# Editing a nanobody against a NADAR family protein

The target was a NADAR family protein from a Chloroflexota bacterium, possibly a single domain of it.

Target sequence: METTIYEFQGLYRYLSNFYPLRFPITDEYGISYPTVEHAFQAAKTLDRGRRADISNRKTPSEAKKLGRTLSLRPDWEDVKVELMYGFLTQKFVLNEDLRIKLCATGSAQLIEGNTWGDRFWGICNGTGLNILGECLMAIREGFRYGTTRRRYSREDLRLSK

Starting nanobody, numbered sequentially along the chain: QVQLVESGGGLVQAGGSLRLSCAASERLPFVLAMGWFRQAPGKEREFVAAIRWISDKTDYADSVKGRFTISRDNNKNTISLQMNSLKPEDTAVYYCAALTLRFSPGDPSAYDHWGQGTQVTVSS

The two are predicted to dock like this:
Amino acid sequence: METTIYEFQGLYRYLSNFYPLRFPITDEYGISYPTVEHAFQAAKTLDRGRRADISNRKTPSEAKKLGRTLSLRPDWEDVKVELMYGFLTQKFVLNEDLRIKLCATGSAQLIEGNTWGDRFWGICNGTGLNILGECLMAIREGFRYGTTRRRYSREDLRLSK
Amino acid sequence: QVQLVESGGGLVQAGGSLRLSCAASERLPFVLAMGWFRQAPGKEREFVAAIRWISDKTDYADSVKGRFTISRDNNKNTISLQMNSLKPEDTAVYYCAALTLRFSPGDPSAYDHWGQGTQVTVSS
């Protein structure tokens, strides 16, 4: 297995926030999203109607474009990492095939490499915080403890409802 | 079933210090934050402090800022609360709590794991 995965393309496309989810994820209002990108963009606002609009975009690119037009909730910069982590947790808990692939990366470093200058969530031209990769590695680690003792379920994460 | 277990409570004179600790009986699978709440007799449970697992940011109630410090163990799922310059108003049962899905650190209903509590009594 590789010691570092440098981008979420090809064989690793399933690590991308744009990857379509067989089992959708939800927000606190119960609105369902077909990708992490939809959920993340919708979370920029507390307005249920605007979230529904974003959830109804057919592609994550359209969701991102609509998300850029939002008036941001006042605490957005303070909470965006924790919101991303929660959505990513749902993604891999609810989508077993993706969970198996994530766990199969073992202890490899996961880097969201990009060419569009995102140095907060990923790395561009060798620099960045790679917060998306850090979230994914933390989620992978959470499954390691469960797979050695018991299988995780929706009840373990209060997602069964 | 994961249990959170607090330790370090007790009786202390005003102006003194205590250190609370909280450990999980088993490793929690996914943690967004862990924190402390307190409840004095006849009052509602109130937020004290939280530490976020991914960003390492800390959140404090205004009444404890500058006096209390929350920290976590590098092994994850274990936190401590250093309480300095204690006042009689800090007297309460202190509860450790963890949230794993929906991030709202000041809202007790968002926390899905709770300890049984430890008594802190600050005498005047």
């Amino acid at each position: 297995m590789e010691t570092t995965i440098y981008e979420f393309q090809g064989l690793y496309r399933y690590l991308s926030n744009f990857y379509p989810l067989r089992f959708p994820i939800t927000d606190e209002y119960g609105i369902s999203y077909p990708t992490v990108e939809h959920a993340f963009q919708a979370a920029k606002t507390l307005d249920r109607g605007r979230r529904a609009d974003i959830s109804n975009r057919k592609t994550p690119s359209e969701a991102k474009k609509l998300g850029r037009t939002l008036s941001l909730r006042p605490d957005w910069e303070d909470v965006k990492v924790e919101l991303m982590y929660g959505f990513l947790t749902q993604k891999f808990v609810l989508n077993e095939d993706l969970r198996i692939k994530l766990c199969a990366t073992g202890s490899a470093q996961l880097i969201e490499g990009n060419t569009w200058g995102d140095r907060f969530w990923g790395i561009c031209n060798g620099t960045g915080l790679n917060i998306l990769g850090e979230c994914l590695m933390a989620i992978r680690e959470g499954f390691r403890y469960g797979t050695t003792r018991r299988r995780y379920s929706r009840e373990d994460l209060r997602l069964s409802k | 079933q994961v249990q959170l277990v607090e330790s370090g409570g007790g009786l202390v004179q005003a102006g003194g210090s205590l250190r609370l600790s909280c450990a999980a009986s088993e490793r929690l699978p996914f943690v967004l934050a862990m924190g402390w709440f307190r409840q004095a007799p006849g009052k509602e449970r109130e937020f004290v402090a939280a530490i976020r697992w991914i960003s390492d940011k800390t959140d404090y109630a205004d009444s404890v800022k500058g006096r209390f410090t929350i920290s976590r163990d590098n092994n994850k799922n274990t936190i401590s609360l250093q309480m300095n310059s204690l006042k009689p108003e800090d007297t309460a049962v202190y509860y450790c709590a963890a949230l794993t899905l929906r991030f709202s650190p000041g809202d007790p209903s968002a926390y899905d794991h709770w300890g049984q509590g430890t008594q802190v009594t600050v005498s005047s």

Every structure here was predicted, and every outcome was inferred from those models rather than measured.

## F30→S

The F30→S mutant, edited in CDR1, came out ahead of the starting design in the prediction. F30 had packed against target T89, V93, I139, G142, F143 and Y152, whereas serine only grazed T89, V93 and T147. The binder shifted: its L32 traded target E82 for G86, and its I54 traded V81 for E82 and C135. Losing hydrophobic contact usually costs something, so the benefit may have come from this reseating. The mutant became the parent.

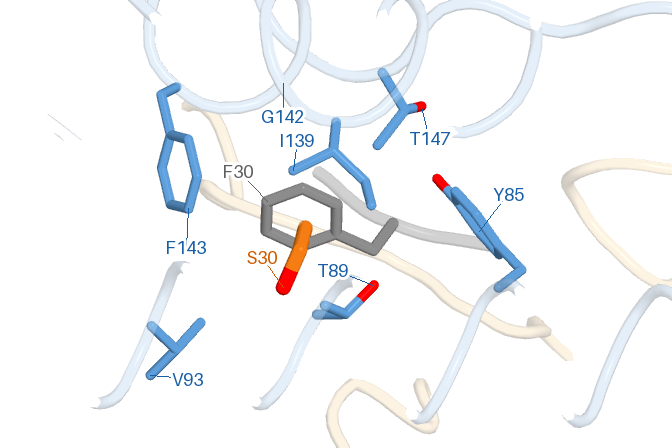
F30→S near target T89, V93 and F143, with the old side chain gray, the new one orange and target residues blue. Throughout, dashed lines are the polar contacts of just the one model drawn; the text counts only contacts that most of the models share.

## S55→E

With S55→E in CDR2, the design ranked lower than the parent. Serine had hydrogen-bonded to target E82, while glutamate lay against V81 in a different pose. Repulsion between the new carboxylate and E82 is a plausible cause. S55 stayed.

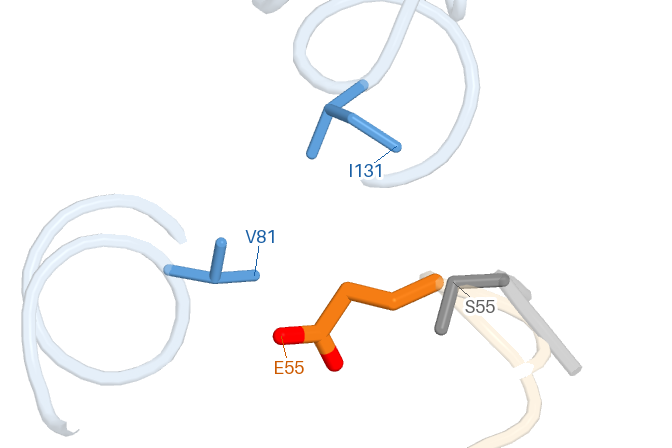
S55→E near target V81 and I131, with the old binder laid onto the new pose.

## R102→Y

In CDR3, R102→Y ranked higher and was carried forward. Arginine had only brushed target T26, D27, E28 and Q90. Tyrosine packed against the strand and loop residues T26, D27 and E28, hydrogen-bonding to T26 and the backbone of D27. Despite the acidic surroundings, a polar ring seemed to fit better than a flexible positive charge.

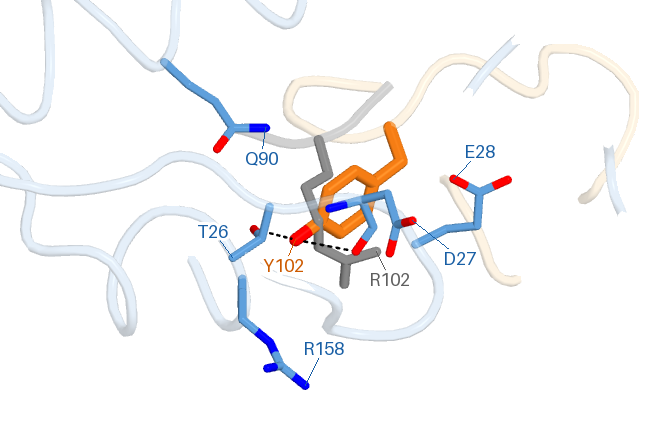
R102→Y beside target T26, D27 and E28.

## I54→E

The CDR2 edit I54→E came out far behind the parent in the prediction. Isoleucine had rested on the target's helices at E82, Y85 and C135. The mutant had no reliable pose, so its contacts are unknown, but a charge beside E82 would probably be costly to bury. The parent kept I54.

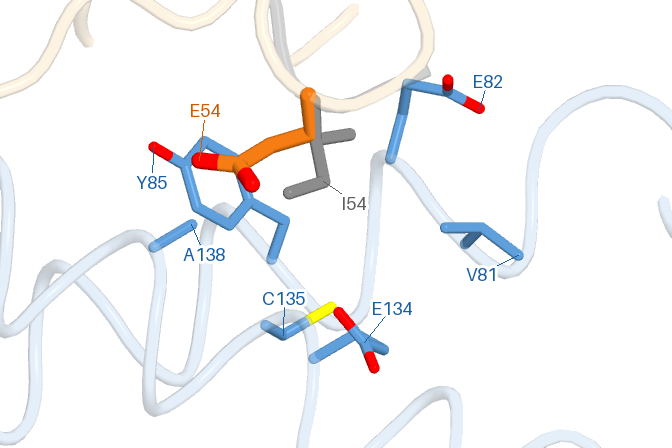
I54→E near target E82, Y85 and C135, with the mutant laid onto the parent's pose.

## Y102→H

Y102→H ranked about level with the parent. In a shifted pose, histidine kept tyrosine's hydrogen bonds to target T26 and the D27 backbone, added bonding to the T26 backbone, and packed on D27 and E28. Another polar ring could apparently do the same job, but Y102 was retained.

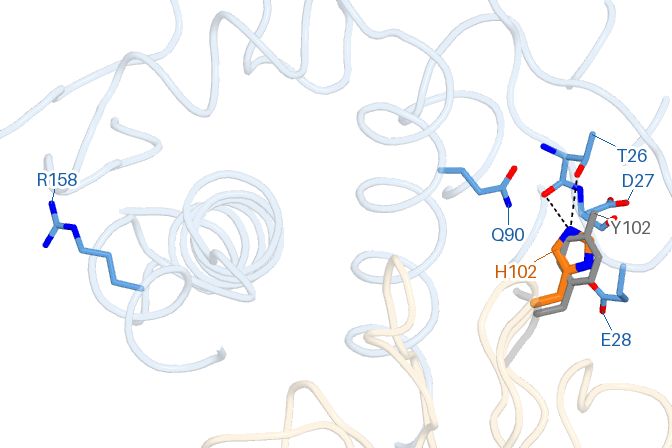
Y102→H beside target T26, D27 and E28.

## E26→Y and Y102→K

Pairing E26→Y in CDR1 with Y102→K gave a mutant that ranked lower. Binder E26 had only skimmed target R150, and its replacement found no lasting contact. Lysine preserved the hydrogen bonds to target T26 and D27 but lost the packing on E28, while the pose shifted and binder F103 reached target L83. Losing the ring may have mattered, though the edits cannot be separated. Neither was kept.

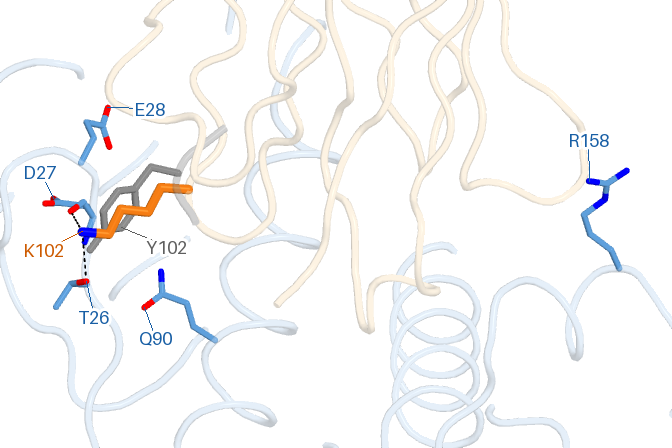
Y102→K beside target T26, D27 and E28.

## L32→D and F103→P

The mutant carrying L32→D in CDR1 and F103→P in CDR3 fell far behind in the prediction and was dropped. In the parent, L32 packed on target Y85 and G86, and F103 on V79 and E82. No dependable pose emerged for the mutant. Aspartate put a charge at a hydrophobic contact, and proline removed a ring while constraining the loop, so either could have been responsible.

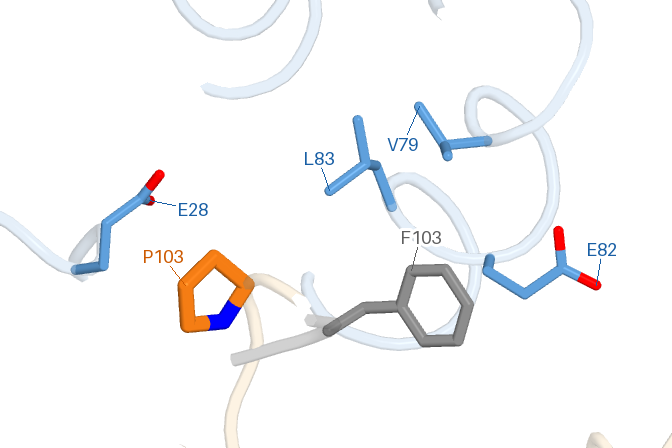
F103→P near target V79, E82 and L83, with the mutant laid onto the parent's pose.

## Y102→G

Y102→G ranked lower than the parent. Glycine lost tyrosine's hydrogen bonds and packing, only grazing target E28 and L83. As the binder shifted, its L101 met target E28, and its F103 packed on L83 and formed a backbone hydrogen bond to R73, but its I54 left C135. These new contacts apparently could not make up for the ring, which stayed.

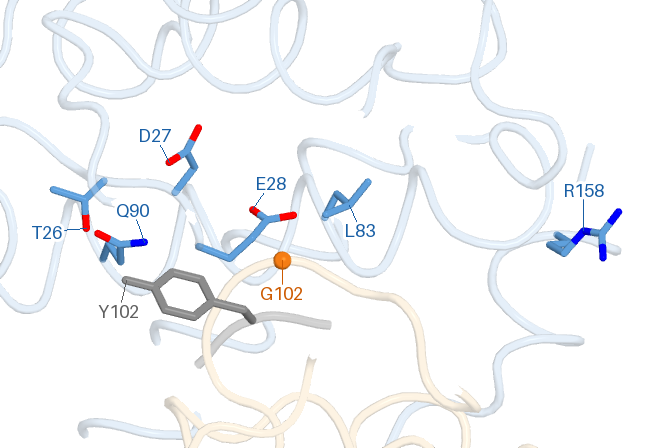
Y102→G near target T26, D27, E28 and L83.

## R27→L and F103→Y

Together, R27→L in CDR1 and F103→Y finished roughly even with the parent in the prediction. Binder R27 had packed on target Y145, whereas leucine, in a shifted pose, just brushed G146. Y103 covered target V79 and E82 as phenylalanine had, suggesting room for a hydroxyl. Neither edit was adopted.

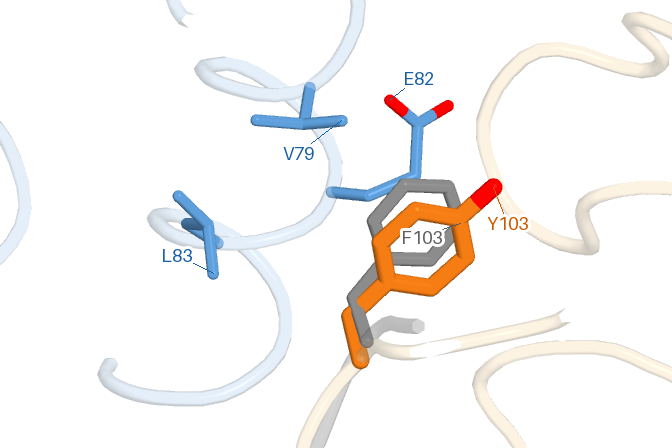
F103→Y beside target V79, E82 and L83.

## I54→T and Y102→L

Combining I54→T with Y102→L produced a mutant that ranked far lower. The pose shifted, and threonine hydrogen-bonded to target E82 and stayed on Y85 but lost C135. Leucine, whose side chain cannot hydrogen-bond, kept only the packing on target D27. Both sites lost packing, so the blame cannot be assigned to one. The parent was unchanged.

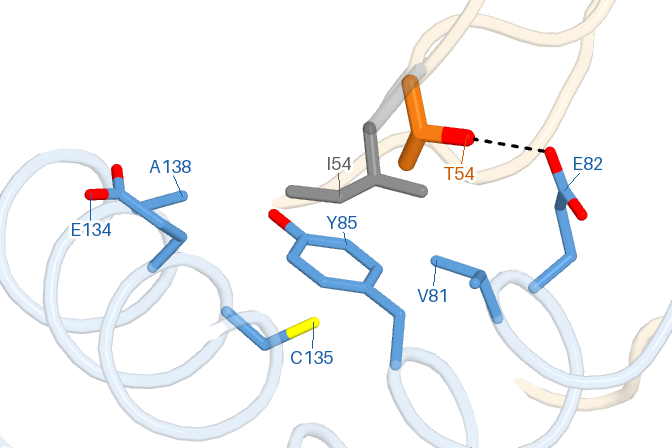
I54→T near target E82, Y85 and C135.

## S55→T and A110→R

S55→T, made alongside A110→R in CDR3, came out ahead in the prediction. Threonine kept serine's hydrogen bond to target E82 and, with its extra methyl group, also packed on V81 and E82. A110 had made no steady contact, and arginine lightly touched target E28, where its charge might have helped. Neither edit was tested alone, and both entered the new parent.

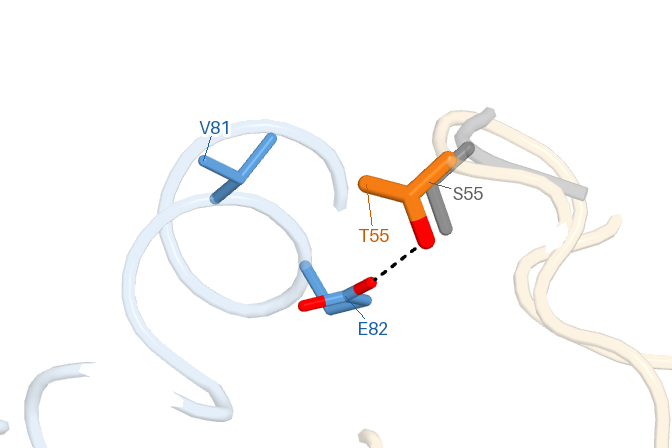
S55→T beside target V81 and E82.

## L32→Y and F103→Y

With L32→Y and F103→Y, the design ranked far lower and was set aside. The parent's L32 lay on target Y85 and G86, and its F103 on V79 and E82, but the mutant could not be placed with confidence. Y103 had been tolerated in an earlier pair, so suspicion falls on a ring too bulky for position 32, although no mutant isolated it.

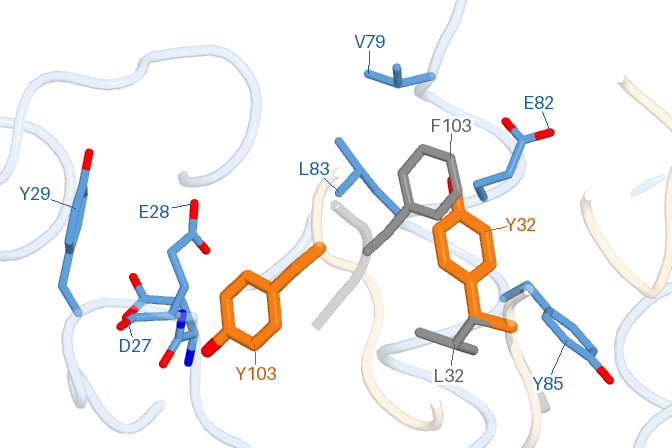
F103→Y and L32→Y near target V79, E82 and Y85, with the mutant laid onto the parent's pose.

## W53→T

The CDR2 edit W53→T left the ranking essentially unchanged. Tryptophan had no stable contact with the target, and threonine only grazed target Y85, while binder I54 gained packing on V81. The large ring seemed to contribute little to the interface, but the parent retained it.

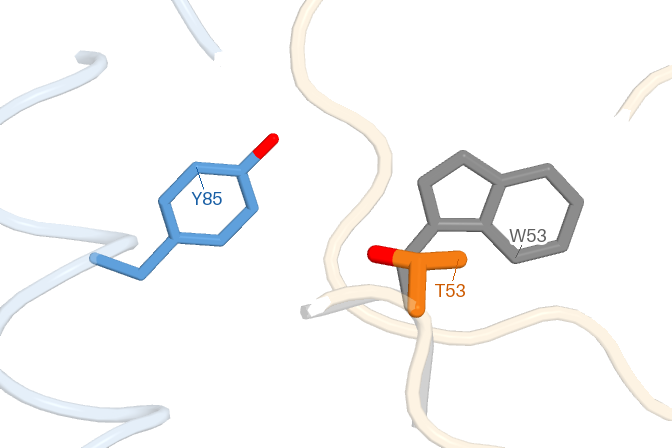
W53→T near target Y85.

## R27→L

On its own, R27→L ranked about the same as the parent. In a shifted pose, leucine packed on target Y145, as arginine had, and also on R149. The contact therefore seemed not to need a positive charge. R27 remained.

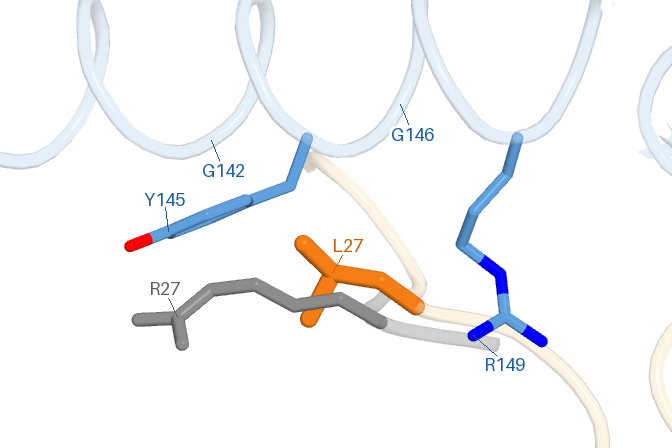
R27→L near target Y145 and R149.

## R27→F and T55→R

The R27→F and T55→R mutant came out behind in the prediction. Phenylalanine kept the packing on target Y145 and added G142. R55 stayed on target V81, replaced threonine's hydrogen bond and packing at E82 with a salt bridge, and bonded to the D78 backbone. The pose shifted and binder R110 packed on target E28, but binder K57 lost its bond to the D78 backbone and binder L101 left Q90. The long arginine may have displaced its neighbor, though F27 could also have contributed. Neither edit was kept.

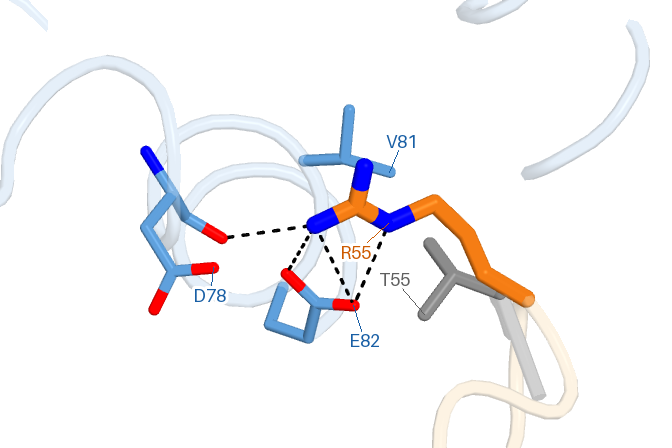
T55→R beside target D78, V81 and E82.

## What this target wants from a binder

The best design carried F30→S, S55→T, R102→Y and A110→R. It ranked far higher than the start, with a confidently predicted interface.

Final sequence: QVQLVESGGGLVQAGGSLRLSCAASERLPSVLAMGWFRQAPGKEREFVAAIRWITDKTDYADSVKGRFTISRDNNKNTISLQMNSLKPEDTAVYYCAALTLYFSPGDPSRYDHWGQGTQVTVSS

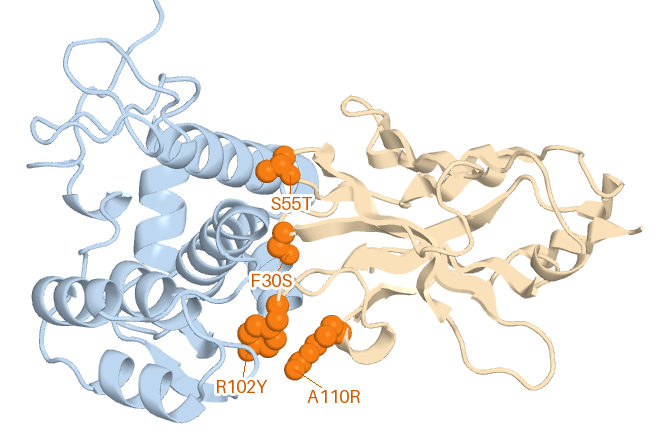
The whole final complex, with the target pale blue, the binder pale orange and side chains that differ from the start as orange spheres.

The predictions favor moderately sized hydrophobic side chains against the target's helices: binder L32 on Y85 and G86, and binder I54 on E82, Y85 and C135. They also favor an aromatic ring at binder position 103, over target V79 and E82. At 102, a ring that can hydrogen-bond, tyrosine or histidine, suited target T26, D27 and E28. A small hydroxyl-bearing residue at 55 suited target E82, and serine was preferred to phenylalanine at 30.

Binder R52 formed salt bridges with target D78 and E82, binder K57 paired with D78, and binder L101 packed on Q90, though none was edited. Binder positions 27 and 53 tolerated leucine and threonine, respectively.

The predictions argue against glutamate at binder positions 54 and 55 and against glycine at 102. With less certainty, because these edits came in pairs, they disfavor aspartate or tyrosine at 32, threonine at 54, arginine at 55, lysine or leucine at 102, and proline at 103.